Nanobody design against a DUF1033 family protein

The target is a DUF1033 family protein from Planomicrobium sp. YIM 101495: MYEVIYMKADYEPWWQFDGWEEEVIERCEFADLAAATAHFDNLRKQYTQKYPKVAAKDGKFLAFWSHDEKEYCEACEENLQMYHGLFIMNNGNVEKCF

The starting nanobody, numbered sequentially along its chain: QVQLQESGGGLVQAGDSLRLSCAASGRTFSDYAMGWFRQAPGKEREFVAASRRRDYYADSVKGRFTISRNNAKNTVYLQMNSLKPEDTAVYYCVASEYELFRHYPEEIAYEYWGQGTQVTVSS

Predicted starting complex, target first:
Amino acid sequence: MYEVIYMKADYEPWWQFDGWEEEVIERCEFADLAAATAHFDNLRKQYTQKYPKVAAKDGKFLAFWSHDEKEYCEACEENLQMYHGLFIMNNGNVEKCF
Amino acid sequence: QVQLQESGGGLVQAGDSLRLSCAASGRTFSDYAMGWFRQAPGKEREFVAASRRRDYYADSVKGRFTISRNNAKNTVYLQMNSLKPEDTAVYYCVASEYELFRHYPEEIAYEYWGQGTQVTVSS
């Protein structure tokens, strides 16, 4: 079972900090990797058009952001950059997608 | 890659002070976070202190330990005052490219780890 994960957090998706699962916005399940990759690529295309900034890590994770999208963190006393993260999971492992 | 080398560990008595040092070598890390974790016998590793734009401390050491850094030398220091037997641990120097914000106590936030230096505080 493959899952295409879209998450929104104040860190890039590759950090996988404790509790990252609570930051997931959308989780789409697929029977095989080819179908998951097709969905991932479709989201990648959409987010590339929507967000001016992108970064990738290890061929596994994408992060998209706009400098203007920040949220205040009271505990930090700081405005934190928000990131839109995309990756594929299979049985708790992140797949290499590119 | 960054290599981290700790120094300054040793055996001291409760109430003593000790200063740990950690030098970063390899690539220049002028803007990276640096800090310390520790692991006591039979326990999980725990966050002690870190510094980037702000200094962060675990509650258990706040007011007793002070982190400082010399960015020109890529060196971080941990001044440990009023040491207690429960401070006995292997102390690991750590570094990261990540902004520390609310995730400063998490091990995974730190990409680079030293080999550790033993601090033993006898009662």

Every structure, gain, loss and unchanged result here is a computed estimate, not a measurement.

1. Problem: What happens with asparagine in place of Tyr98 and threonine in place of Ile108, both in the nanobody's CDR3 loop?

Solution: The model rates binding less likely. Both swaps make the loop more polar, but neither design has a reliable pose to explain the loss. The start remains the parent, the best design so far.

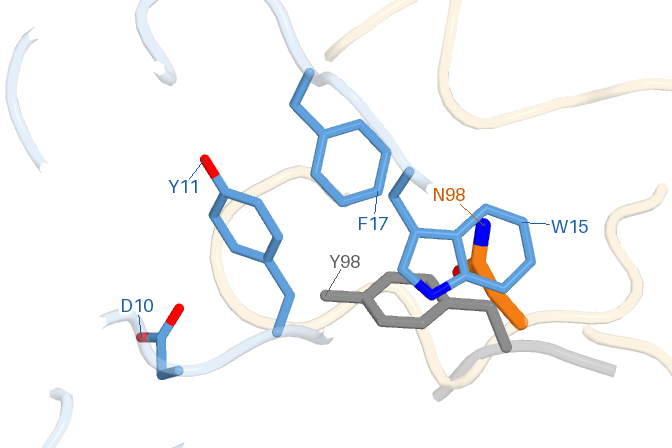
Asparagine in place of Tyr98 near target Trp15 and Phe17, with the old side chain gray, the new orange and the target blue. In every panel, a dashed line is a polar contact in that particular model; only those that persist from model to model count as bonds in the text.

2. Problem: What about arginine in place of Tyr98 and lysine in place of His103 in CDR3?

Solution: This variant is less likely to bind, by the model. Two rings become flexible, positive side chains, with no dependable pose to interpret. The parent stays.

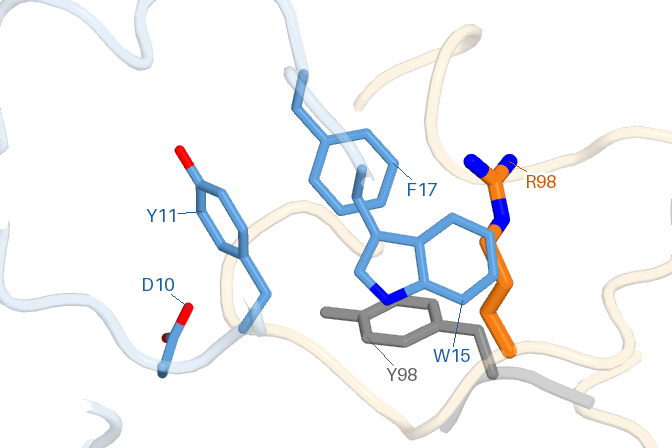
Arginine in place of Tyr98, with target Trp15 and Phe17.

3. Problem: How does CDR3 fare with methionine in place of Ser96, arginine in place of Tyr98 and tyrosine in place of Glu106?

Solution: Predicted binding becomes less likely, and the parent stays. The pose remains uncertain. All three variants so far lose Tyr98, hinting that its ring matters, though it never changes alone.

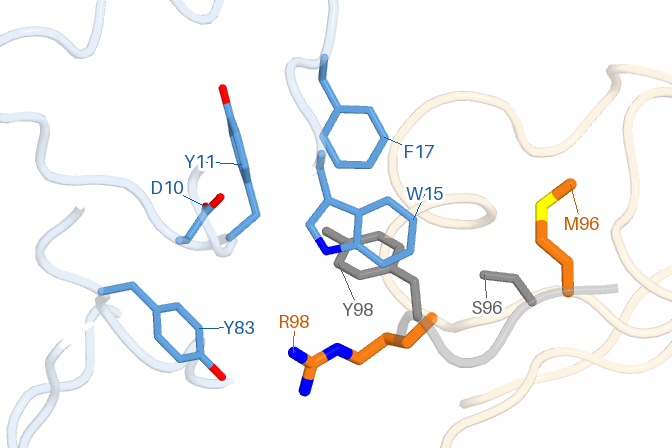
Arginine in place of Tyr98 and methionine in place of Ser96, with target Trp15, Phe17 and Tyr83.

4. Problem: What follows from phenylalanine in place of Arg53 in CDR2 and valine in place of Ile108?

Solution: By the model, binding is more likely, and this becomes the parent. A credible pose appears, with Val108 against the target's Phe17, a suitable hydrophobic partner. Phe53 makes no consistent contact, and neither swap can take sole credit.

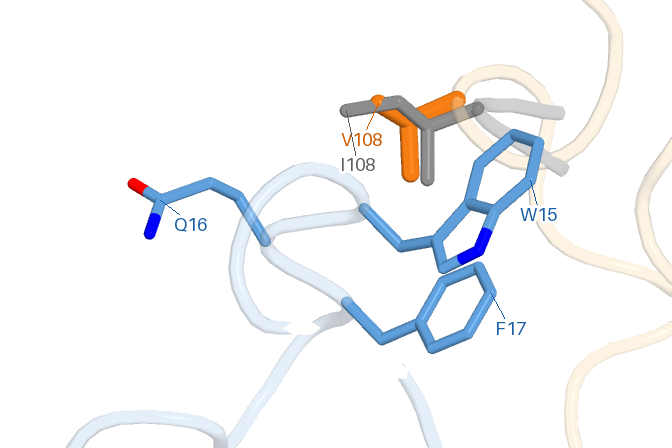
Valine in place of Ile108, with target Trp15, Gln16 and Phe17.

5. Problem: What comes of serine in place of Arg102 and aspartate in place of Glu106 in CDR3?

Solution: The model finds binding far less likely, so the parent stands. There, Arg102 forms a salt bridge with the target's Asp10 and touches its Cys73 and Cys76. Glu106 lies against the target's Phe17 and Asp18, hydrogen-bonding to the Asp18 backbone despite their like charges. The shorter replacements may not reach these partners, and the pose becomes unreliable.

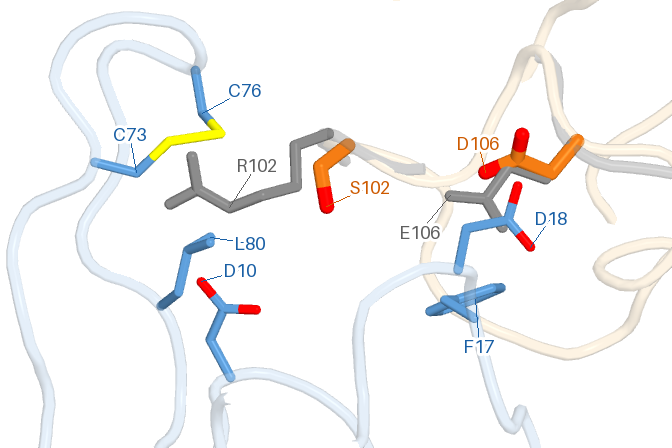
Serine in place of Arg102 and aspartate in place of Glu106, overlaid on the parent's pose near target Asp10, Phe17 and Asp18.

6. Problem: How about tyrosine in place of Phe101 and serine in place of Pro105 in CDR3?

Solution: The pair is more likely to bind, by the model, and is carried forward. Tyr101 keeps the old ring's contacts with the target's Glu78 and Leu80 and adds its Cys76. Position 105 has no regular contact either way, but losing proline may relax the loop, so either swap could help.

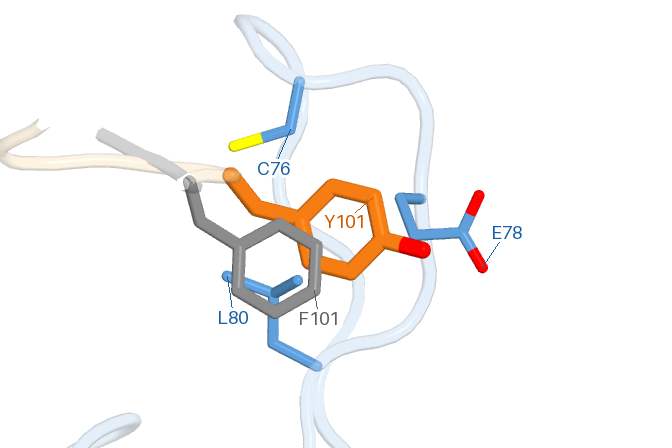
Tyrosine in place of Phe101, with target Cys76, Glu78 and Leu80.

7. Problem: What results from isoleucine in place of Phe29 in CDR1, lysine in place of Glu99 and lysine in place of Arg102 in CDR3?

Solution: Binding is far less likely in the model, and the parent stays. Of the three old residues, only Arg102 consistently meets the target, at Asp10, Cys73, Cys76 and Leu80. Lysine keeps its charge, so the contacts do not readily explain why the pose is lost.

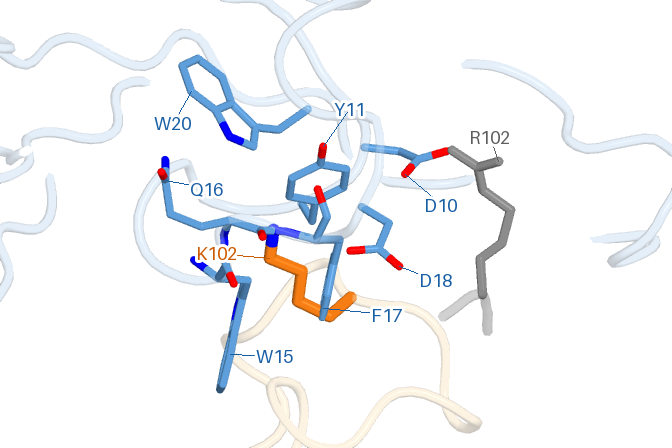
Lysine in place of Arg102, overlaid on the parent's pose near target Asp10 and Tyr11.

8. Problem: What about asparagine in place of Arg54 in CDR2, with tryptophan in place of Tyr101 and valine in place of Glu111 in CDR3?

Solution: The computed chance of binding falls sharply, and the swaps are dropped. In the parent, Arg54 pairs with the target's Glu78 and hydrogen-bonds to its backbone at Cys76 and Glu77. Glu111 pairs with the target's Lys57 and touches its Trp15. Removing both salt bridges while enlarging ring 101 may be why no clear pose survives.

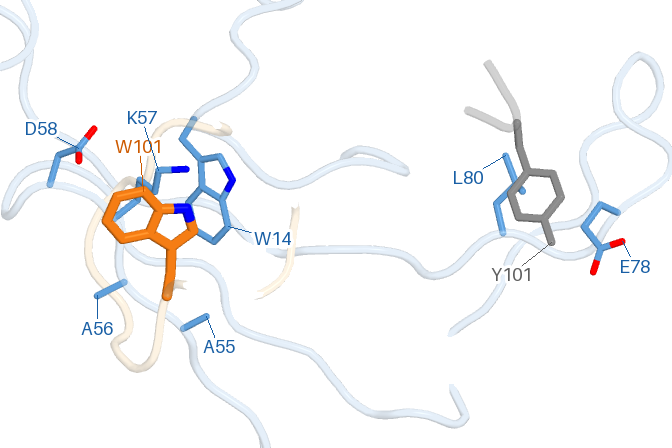
Tryptophan in place of Tyr101, overlaid on the parent's pose near target Glu78 and Leu80.

9. Problem: What happens with glycine in place of Arg52 in CDR2 and lysine in place of Arg102?

Solution: This design is far less likely to bind, by the model, and the parent is kept. Arg52 has no lasting target contact, and lysine could in principle still pair with the target's Asp10. The loss of a reliable pose goes unexplained.

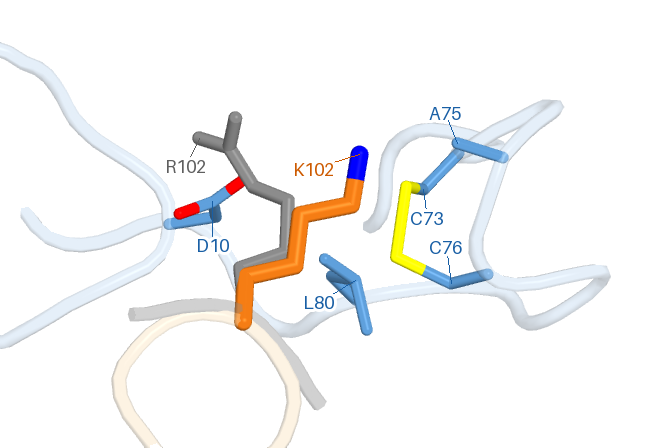
Lysine in place of Arg102, overlaid on the parent's pose near target Asp10, Cys73 and Cys76.

10. Problem: How does CDR3 respond to histidine in place of Tyr98, leucine in place of Ala109 and methionine in place of Glu111?

Solution: The model makes binding much less likely, so the parent stays. Its Tyr98 rests on the target's Trp15 and Phe17, and its Ala109 also meets that Phe17. Histidine may cover these rings less well, leucine may crowd them, and methionine cannot form a salt bridge with the target's Lys57. No trustworthy pose remains to check this.

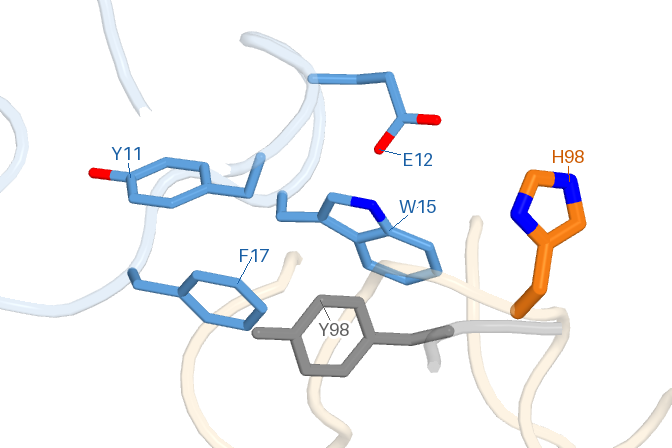
Histidine in place of Tyr98, overlaid on the parent's pose near target Trp15 and Phe17.

11. Problem: What follows from serine in place of Phe53, phenylalanine in place of Tyr101 and isoleucine in place of Val108?

Solution: Modelled binding is far less likely, and the parent holds. The last two swaps undo changes from rounds 6 and 4, beside the target's Leu80 and Phe17 respectively, while serine removes a ring with no consistent contact. The pose turns uncertain, and no single cause stands out.

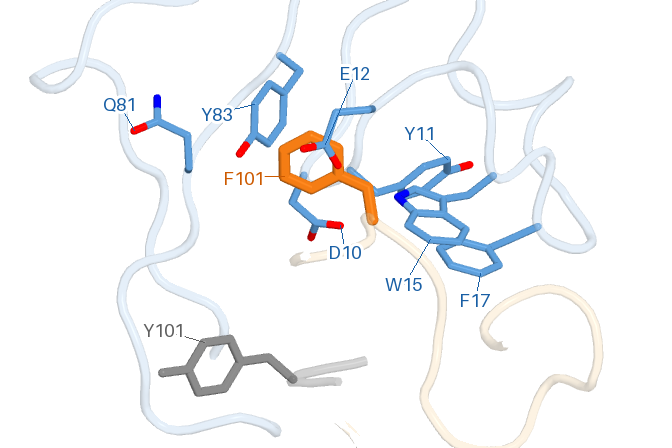
Phenylalanine in place of Tyr101, overlaid on the parent's pose with target Tyr11, Trp15 and Phe17.

12. Problem: What about lysine in place of Glu99 and lysine in place of Arg102?

Solution: By the model, these make binding far less likely and leave no dependable pose. The parent stays. This is round 7 without the Phe29 swap, so that swap is not needed for the loss, which the contacts still do not explain.

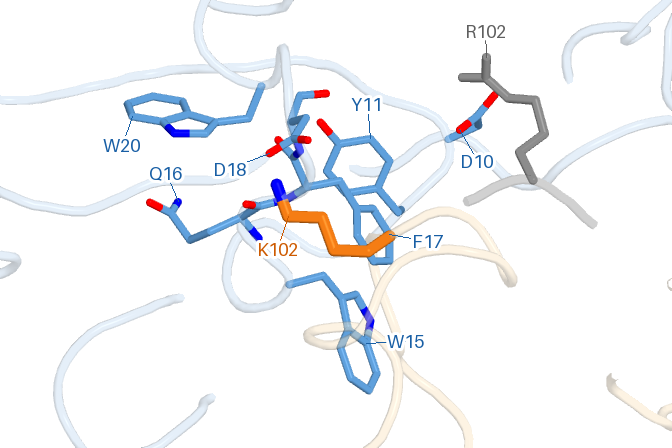
Lysine in place of Arg102, overlaid on the parent's pose near target Asp10 and Tyr11.

13. Problem: What comes of tyrosine in place of His103, glutamate in place of Val108 and aspartate in place of Glu111 in CDR3?

Solution: The variant is much less likely to bind, by the model, and is set aside. The parent's His103 touches the target's Tyr11 and Phe17, and Val108 shares that Phe17. Glutamate would put charge against this hydrophobic ring, and aspartate may fall short of the target's Lys57. Either could account for the lost pose.

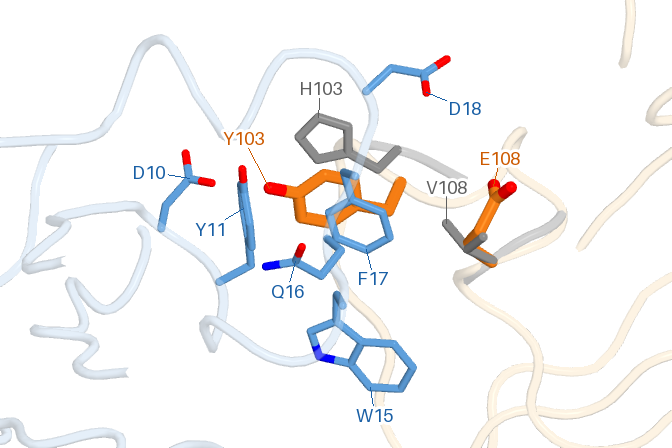
Tyrosine in place of His103 and glutamate in place of Val108, overlaid on the parent's pose near target Tyr11 and Phe17.

14. Problem: What happens with glycine in place of Arg52, lysine in place of Glu99 and lysine in place of Arg102?

Solution: The model rates binding more likely, and this becomes the parent. Lys102 keeps the salt bridge to the target's Asp10 and touches its Cys73 and Cys76, though no longer Leu80. Phe53 now reaches the target's Cys76 and Glu78. Meanwhile, Arg54 loses its salt bridge and Tyr101 its packing with that Glu78, and His103 leaves the target's Tyr11. Positions 52 and 99 still lack consistent contacts. Since two of the pairs lose in rounds 9 and 12, the benefit seems to depend on the combination, perhaps through loop shape.

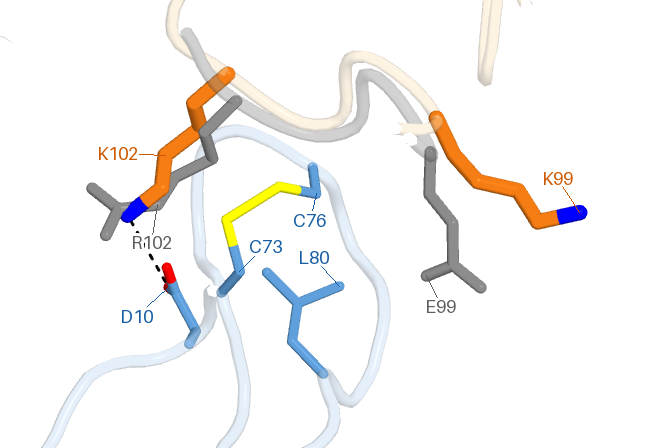
Lysine in place of Arg102 and lysine in place of Glu99, with target Asp10, Cys73 and Cys76.

15. Problem: How about tryptophan in place of Phe53 and isoleucine in place of Val108?

Solution: Binding is about as likely as before, by the model, so the parent stays. Trp53 keeps the contacts with the target's Cys76 and Glu78 and adds a hydrogen bond to the Cys76 backbone. Ile108 meets the target's Phe17 as valine does. Both sites seem to tolerate a larger residue of the same kind.

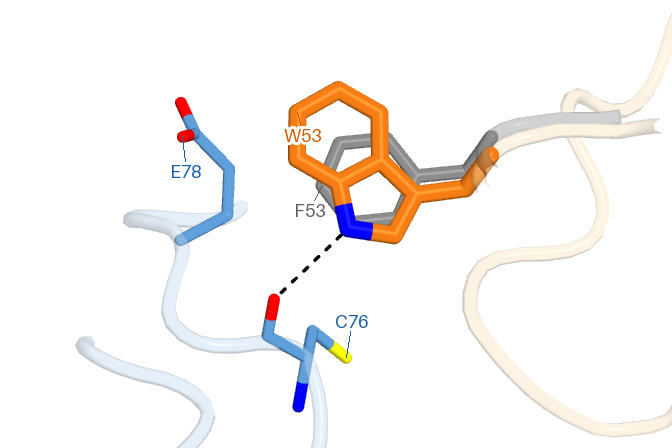
Tryptophan in place of Phe53, with target Cys76 and Glu78.

16. Problem: What results from arginine in place of Phe53 and phenylalanine in place of Tyr101?

Solution: The model judges binding far less likely, and the parent remains. Arginine removes the ring lying on the target's Cys76 and Glu78, while phenylalanine strips the hydroxyl from the ring on its Leu80. The pose becomes unreliable. Round 11 also changes both positions, suggesting that at least one matters.

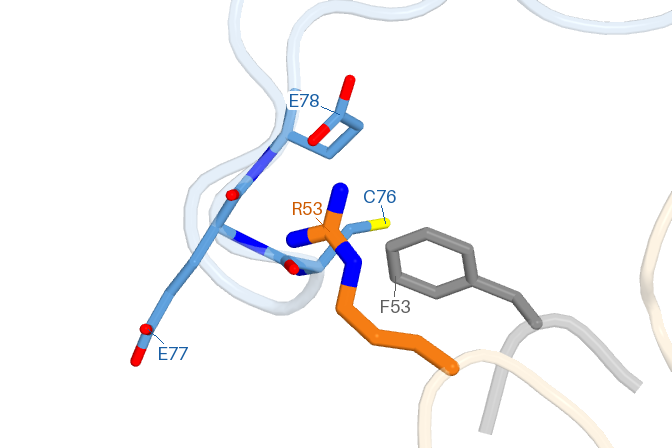
Arginine in place of Phe53, overlaid on the parent's pose near target Cys76, Glu77 and Glu78.

17. Problem: What about leucine in place of Phe53, glycine in place of Lys102 and arginine in place of Ala109?

Solution: Predicted binding is much less likely, and the swaps are discarded. Glycine cannot pair with the target's Asp10, arginine may crowd its Phe17, and leucine offers no flat ring to its Cys76. Any of these could explain why no firm pose emerges.

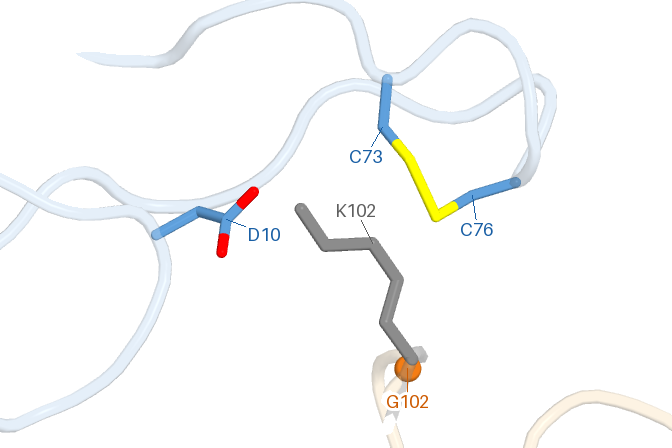
Glycine in place of Lys102, overlaid on the parent's pose near target Asp10, Cys73 and Cys76.

18. Problem: What follows from isoleucine in place of Tyr98, tyrosine in place of Lys102 and valine in place of Ala109?

Solution: By the model, binding is far less likely, and the parent stands. The swaps remove the ring against the target's Trp15 and Phe17, remove the charge facing its Asp10, and add bulk beside Phe17. With no reliable pose, their effects cannot be separated.

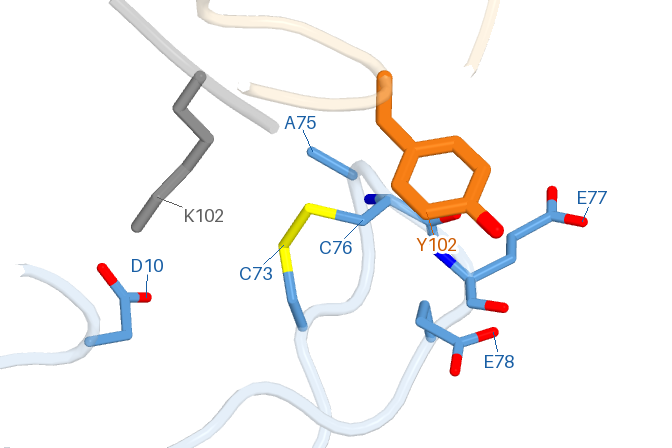
Tyrosine in place of Lys102, overlaid on the parent's pose near target Asp10, Cys73 and Cys76.

The best design comes from round 14: QVQLQESGGGLVQAGDSLRLSCAASGRTFSDYAMGWFRQAPGKEREFVAASGFRDYYADSVKGRFTISRNNAKNTVYLQMNSLKPEDTAVYYCVASEYKLYKHYSEEVAYEYWGQGTQVTVSS

It carries Gly52, Phe53, Lys99, Tyr101, Lys102, Ser105 and Val108. The model finds it far more likely to bind than the start, with moderate confidence in the interface.

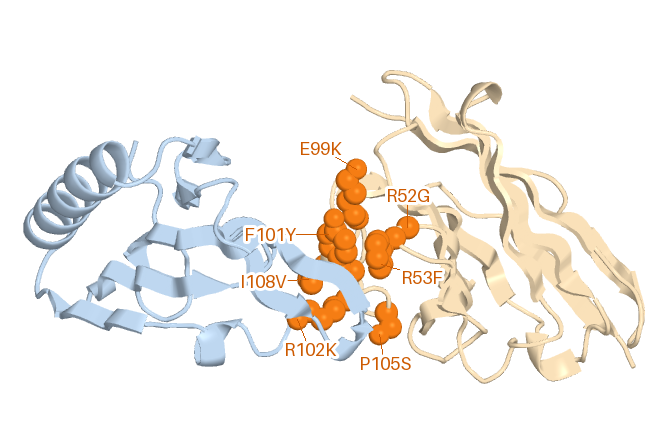
The final complex, with the target pale blue, the nanobody pale orange and side chains that differ from the start as orange spheres.

The predictions favor a CDR3 that covers the target's Trp15 and Phe17, using aromatic Tyr98, His103, small Ala109 and valine or isoleucine at 108. They favor a long positive side chain at 102 for the target's Asp10, glutamate at 111 for its Lys57, and Glu106 for its Asp18 backbone. Nearby, they favor Tyr101 on the target's Leu80, an aromatic ring at 53 on its Cys76 and Glu78, and Arg54 bonding to the Cys76 backbone.

The predictions disfavor losing the ring at 98 or 53, neutralizing 102 or 111, enlarging 109 and charging 108. They favor lysine at 102 over arginine only alongside both Gly52 and Lys99. Every round combines swaps, so these preferences for single positions remain inferences.